Client: The target is a bacterial Trm112 family protein. What is the site like?

Consultant: It spans a helix and neighbouring strands and loops, mixing charged side chains with alanines and leucines. The effects we discuss, like the structures, come from a structure prediction model rather than measurement, and real binding may differ.

Client: The binder is an antibody Fv, numbered sequentially along each chain.

Target: MPTVAPDLVEILICPETKQPVRLMNAAELSRLNERIRGGALRNRGGGEVKQELAEALVREDGRVAYPVDDGIPVMLVEESIELG

Starting binder: VH: QVQLVQSGAEVKKPGASVKVSCKASGYTFTTKDIHWVRQAPGQGLEWMGWISPTGVVANYAQKVQGRVTMTADTSTSTAYMDLRSLRSDDTAVYYCARFSDDGALDVWGQGTTVTVSS VL: DIVMTQTPLSLSVTPGQPASISCKSSQSLVSANGITYLYWYLQKPGQPPQLLIYEASNRASGVPDRFSGSGSGTDFTLKISRVEAEDVGIYYCMQSYYTRITFGQGTKVEIK

For the first round, I'm thinking about light Thr99Trp in CDR-L3, where threonine rests against target Ala26. Worth it?

Consultant: Probably not; binding is predicted to fall sharply. No reliable bound arrangement emerges, so the new contacts are unknown. The bulky indole probably lacks room at the start of the target helix.

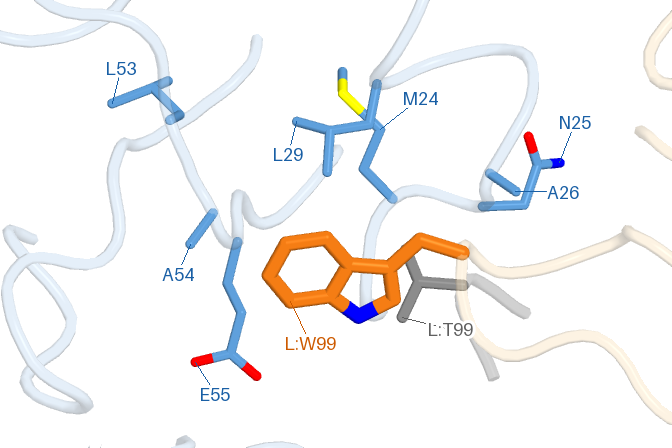
Light Thr99Trp is overlaid on the parent pose near target Ala26, Leu29 and Ala54, with the old side chain gray, the new one orange and target residues blue. Here and below, any dashes link polar atoms that lie close in one sampled model; the text goes by what most predictions agree on, which may be fewer bonds.

Client: Evaluate heavy Ser52Asn. This CDR-H2 serine hydrogen-bonds to target Glu52.

Consultant: Predicted affinity decreases greatly, and the binder's placement becomes uncertain. Asparagine can also donate hydrogen bonds, but its longer amide may not fit where the short hydroxyl meets the carboxylate.

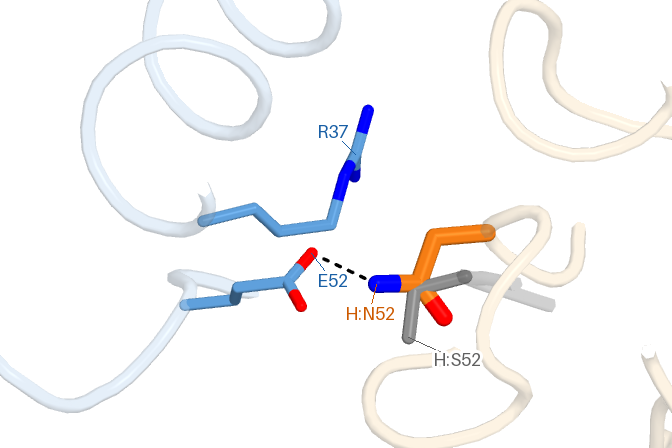
Heavy Ser52Asn is shown with target Arg37 and Glu52.

Client: Heavy Pro53, next door, lies against target Arg37. What would you anticipate from Pro53Gln?

Consultant: A large decline in predicted binding, with no dependable pose to inspect. Proline restricts the backbone as well as offering a contact surface, so flexible glutamine may cost the loop its shape.

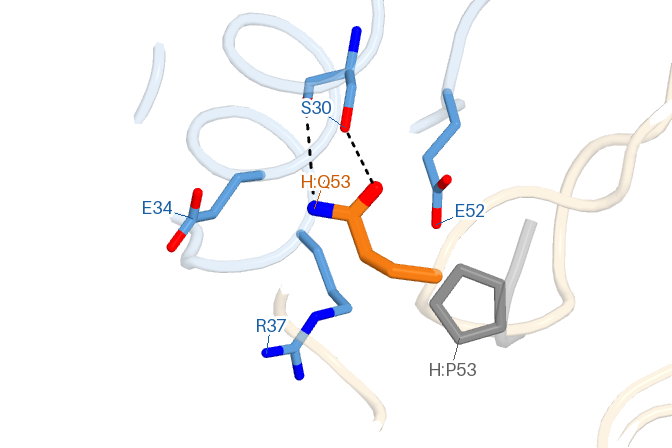
Heavy Pro53Gln is shown with target Ser30, Glu34, Arg37 and Glu52.

Client: Is heavy Ser52Lys worth trying, replacing the hydroxyl that bonds to target Glu52 with a positive charge?

Consultant: Probably not; a steep loss of binding is predicted, and the binder cannot be placed reliably. Since asparagine and lysine both fare badly, I infer that this position needs a short side chain, and that opposite charge cannot make up for poor fit.

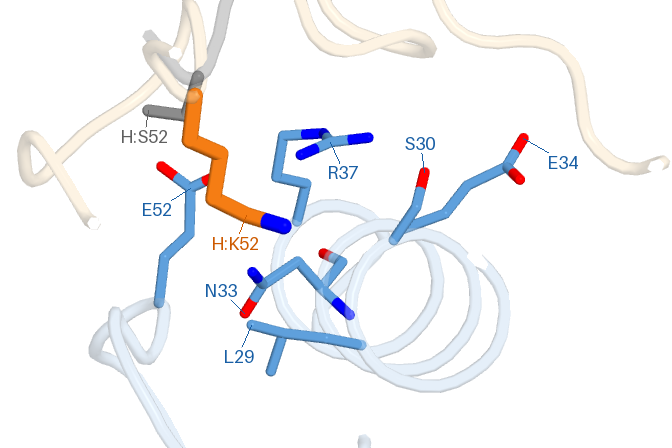
Heavy Ser52Lys is overlaid on the parent pose near target Asn33, Arg37 and Glu52.

Client: Assess light Ala32Asn in CDR-L1. The alanine only grazes target Arg22 and Glu60.

Consultant: No discernible effect on affinity is expected. Asparagine hydrogen-bonds to target Arg22 and the Glu60 backbone, while light Tyr37 gains a hydrogen bond to target Asn25. Such bonds may merely replace those the groups make with water.

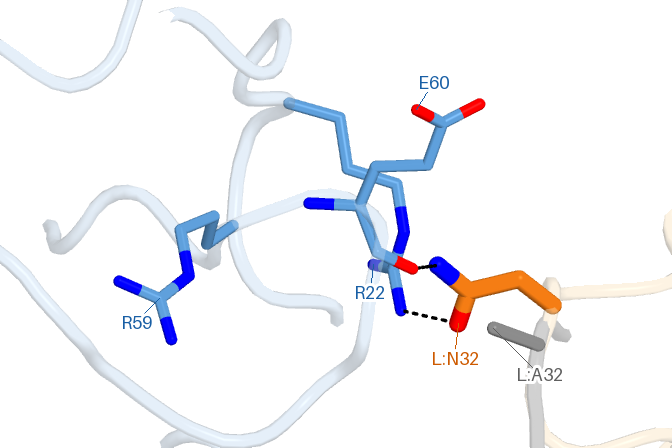
Light Ala32Asn is shown with target Arg22, Arg59 and Glu60.

Client: Heavy Val57, in CDR-H2, nestles against target Glu52, Leu53 and Ala54. What outcome would you anticipate from Val57Met?

Consultant: A sharp decline in predicted binding. No trustworthy pose remains, so the methionine's contacts are unknown. This patch may suit a compact, branched side chain better than a long, flexible one.

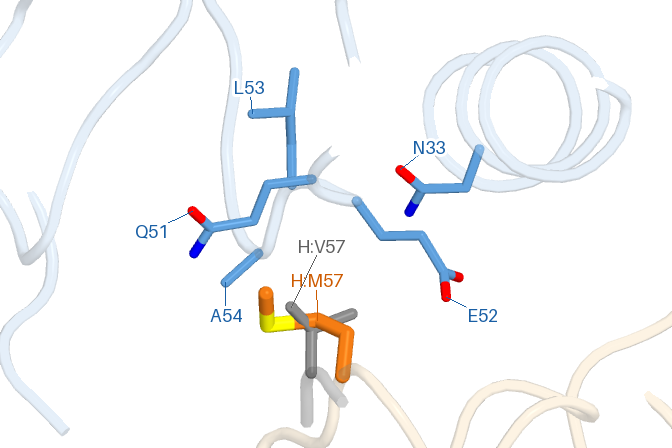
Heavy Val57Met is shown with target Asn33, Glu52, Leu53 and Ala54.

Client: In CDR-H1, heavy Thr30 makes a backbone hydrogen bond to target Arg37. Is Thr30Asp worth a round?

Consultant: Not for binding; no change is expected. Aspartate keeps that bond, and light Tyr37 again gains its bond to target Asn25. A main-chain contact plausibly leaves the side chain free to vary. The starting design remains the parent sequence.

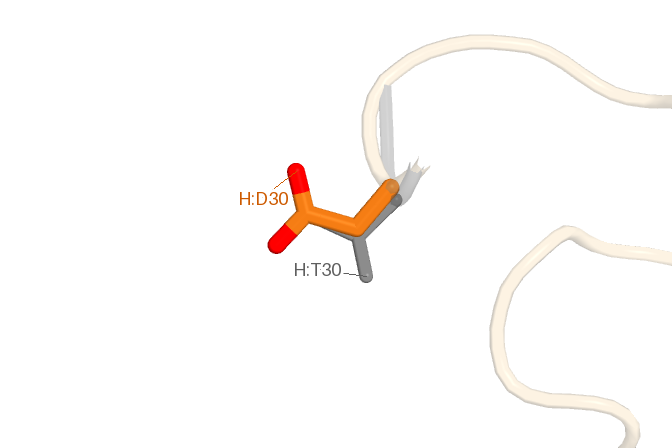
Heavy Thr30Asp is shown with no target residue close enough to draw.

Client: Evaluate light Thr99Ala, at the threonine resting on target Ala26.

Consultant: Predicted affinity increases, and this becomes the parent sequence. Alanine lightly brushes target Met24, Asn25 and Ala26, and light Tyr97 gains a backbone hydrogen bond to target Asn25. A smaller side chain may let the loop settle, consistent with the tryptophan result.

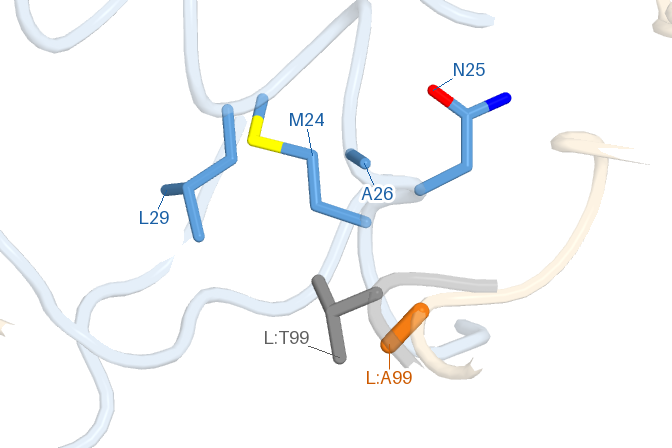
Light Thr99Ala is shown with target Met24, Asn25, Ala26 and Leu29.

Client: Light Tyr37 in CDR-L1 lies across target Asn25 and Ala27. What would you anticipate from Tyr37Asn?

Consultant: A decline in predicted binding. Asparagine hardly reaches target Asn25. Packing shifts elsewhere, and hydrogen bonds from heavy Asn59 to target Ala54 and from light Tyr97 to target Asn25 disappear. The ring probably helps seat the binder.

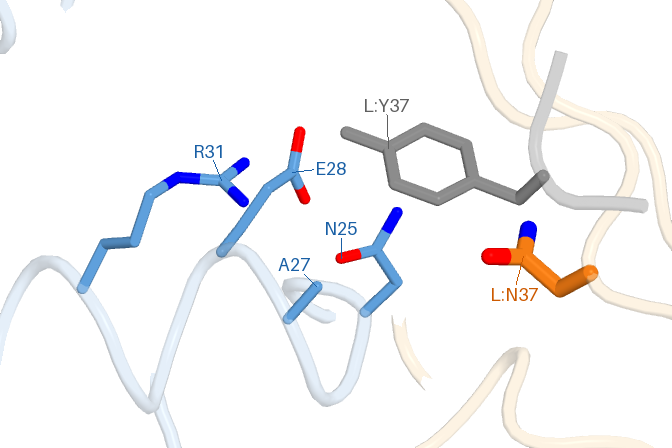
Light Tyr37Asn is shown with target Asn25, Ala27, Glu28 and Arg31.

Client: Heavy Val56 in CDR-H2 just skims target Glu52. Is Val56Ser worth it?

Consultant: Not for binding; no change is expected. The serine hydrogen-bonds to target Glu52, but heavy Ser52 loses its bond and heavy Thr54 its packing there. The changes seem to cancel.

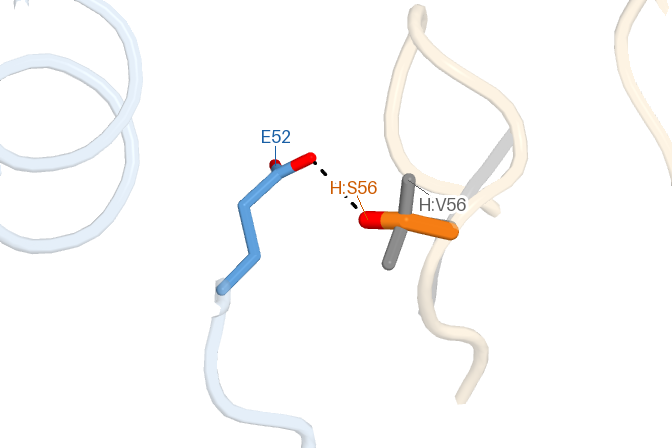
Heavy Val56Ser is shown with target Glu52.

Client: Assess heavy Phe99Leu in CDR-H3, where the ring covers target Ala26, Ala27 and Ser30.

Consultant: Modelled affinity increases, so the mutation joins the parent sequence. Leucine retains packing only against target Ala26. Heavy Thr31 now meets target Glu34, light Tyr98 meets target Leu23, and light Tyr37 hydrogen-bonds to target Asn25, though other contacts go, including the light Tyr97 bond. Less bulk may let both chains seat better.

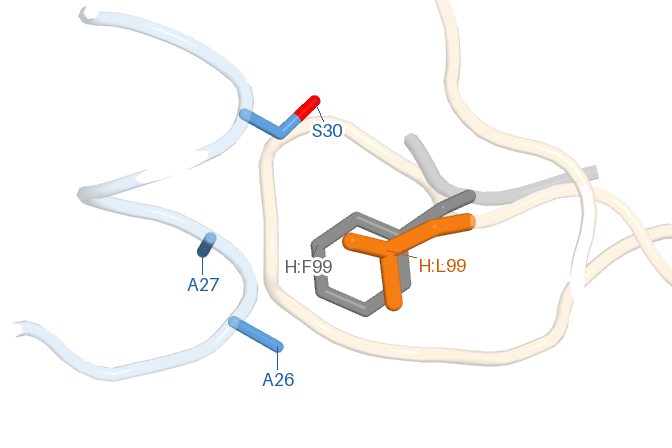
Heavy Phe99Leu is shown with target Ala26, Ala27 and Ser30.

Client: Light Ala99 now brushes target Met24, Asn25, Ala26 and Leu29. What would Ala99Ser bring?

Consultant: Essentially no change in predicted binding, so alanine stays. Serine sits against target Ala26, suggesting that small size matters more here than polarity.

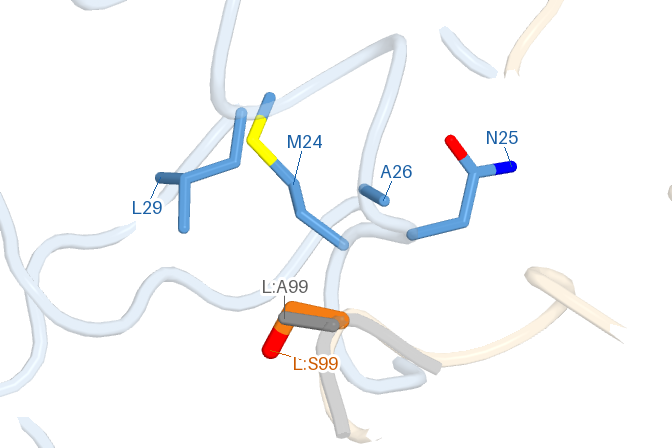
Light Ala99Ser is shown with target Met24, Asn25, Ala26 and Leu29.

Client: Is heavy Thr31Trp worthwhile? This CDR-H1 threonine leans on target Glu34.

Consultant: Not for binding, which is expected to stay level. Tryptophan only grazes target Glu34 and Arg37, so its extra surface probably goes unused.

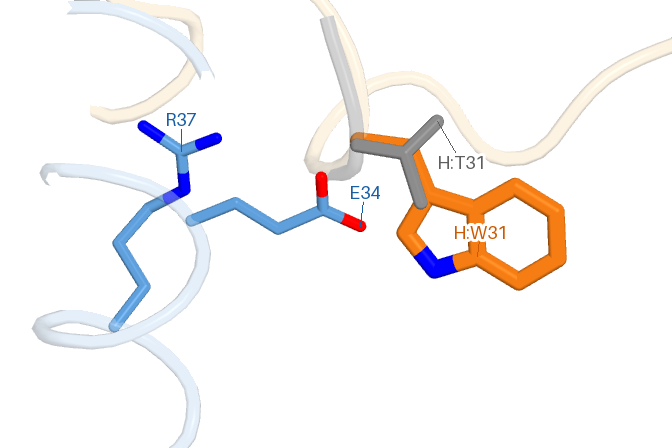
Heavy Thr31Trp is shown with target Glu34 and Arg37.

Client: Evaluate light Ser31Ile in CDR-L1, where serine scarcely reaches target Arg22.

Consultant: Predicted affinity increases, and the parent sequence takes up the mutation. Isoleucine presses against target Arg22, whose hydrocarbon stem plausibly suits a nonpolar partner.

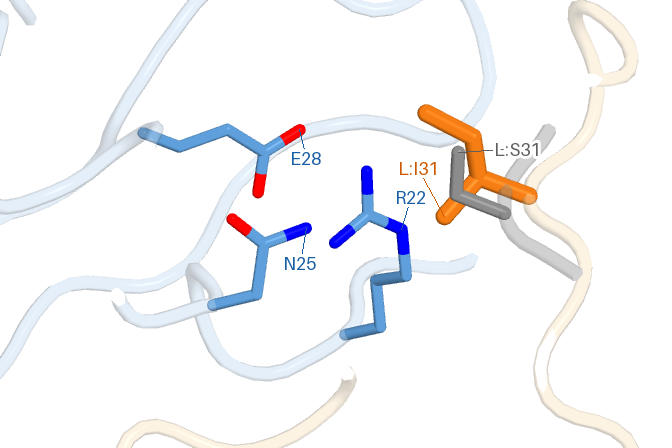
Light Ser31Ile is shown with target Arg22, Asn25 and Glu28.

Client: Heavy Ala58 in CDR-H2 has faint contact with target Met1 and Ala54. What would you expect from Ala58Ser?

Consultant: Essentially unchanged predicted binding. Serine's contacts are equally faint, probably too peripheral to matter.

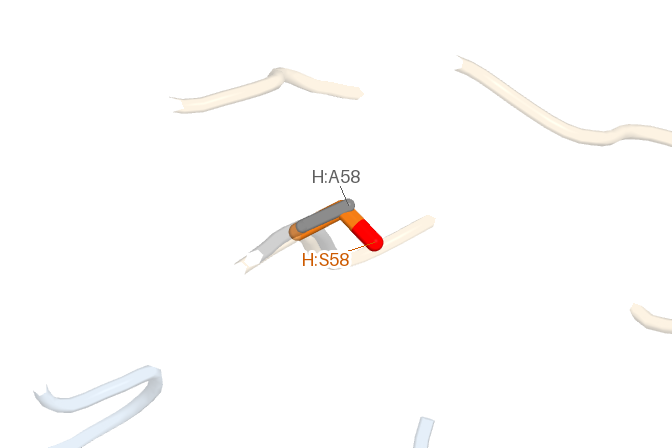
Heavy Ala58Ser is shown with no target residue near enough to draw.

Client: I'm thinking about light Ile31Glu, replacing the isoleucine against target Arg22. Worth it?

Consultant: Probably not; binding is predicted to fall. Glutamate keeps the packing and adds a salt bridge to target Arg22, so contacts alone don't explain it. Stripping water from the charges may cost more than pairing returns.

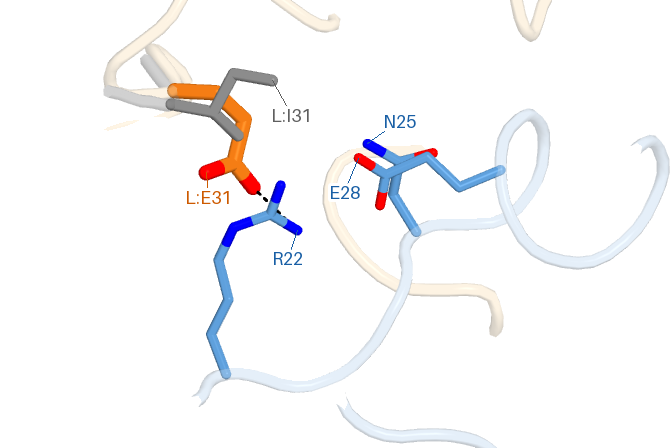
Light Ile31Glu is shown with target Arg22, Asn25 and Glu28.

Client: Which design comes out best?

Consultant: Heavy Phe99Leu + light Ser31Ile + light Thr99Ala, predicted to bind far better than the start: VH: QVQLVQSGAEVKKPGASVKVSCKASGYTFTTKDIHWVRQAPGQGLEWMGWISPTGVVANYAQKVQGRVTMTADTSTSTAYMDLRSLRSDDTAVYYCARLSDDGALDVWGQGTTVTVSS VL: DIVMTQTPLSLSVTPGQPASISCKSSQSLVIANGITYLYWYLQKPGQPPQLLIYEASNRASGVPDRFSGSGSGTDFTLKISRVEAEDVGIYYCMQSYYARITFGQGTKVEIK

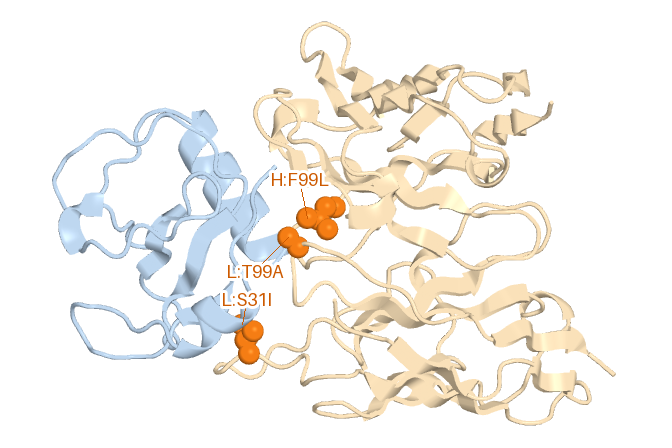
The final complex is shown with the target pale blue, the binder pale orange and the mutated side chains as orange spheres.

Client: What does this target want from a binder?

Consultant: The predictions favor a preserved CDR-H2: short hydroxyls at heavy Ser52 and Thr54 for target Glu52, heavy Pro53 against target Arg37, and heavy Trp50 and compact Val57 around target Ala54. Near target Ala26, they favor leucine at heavy 99 and alanine or serine at light 99. They also prefer light Tyr37 on target Asn25 and nonpolar light Ile31 on target Arg22. They argue against long or bulky side chains at heavy 52, heavy 57 and light 99, and against counting on an added hydrogen bond or salt bridge to improve predicted binding.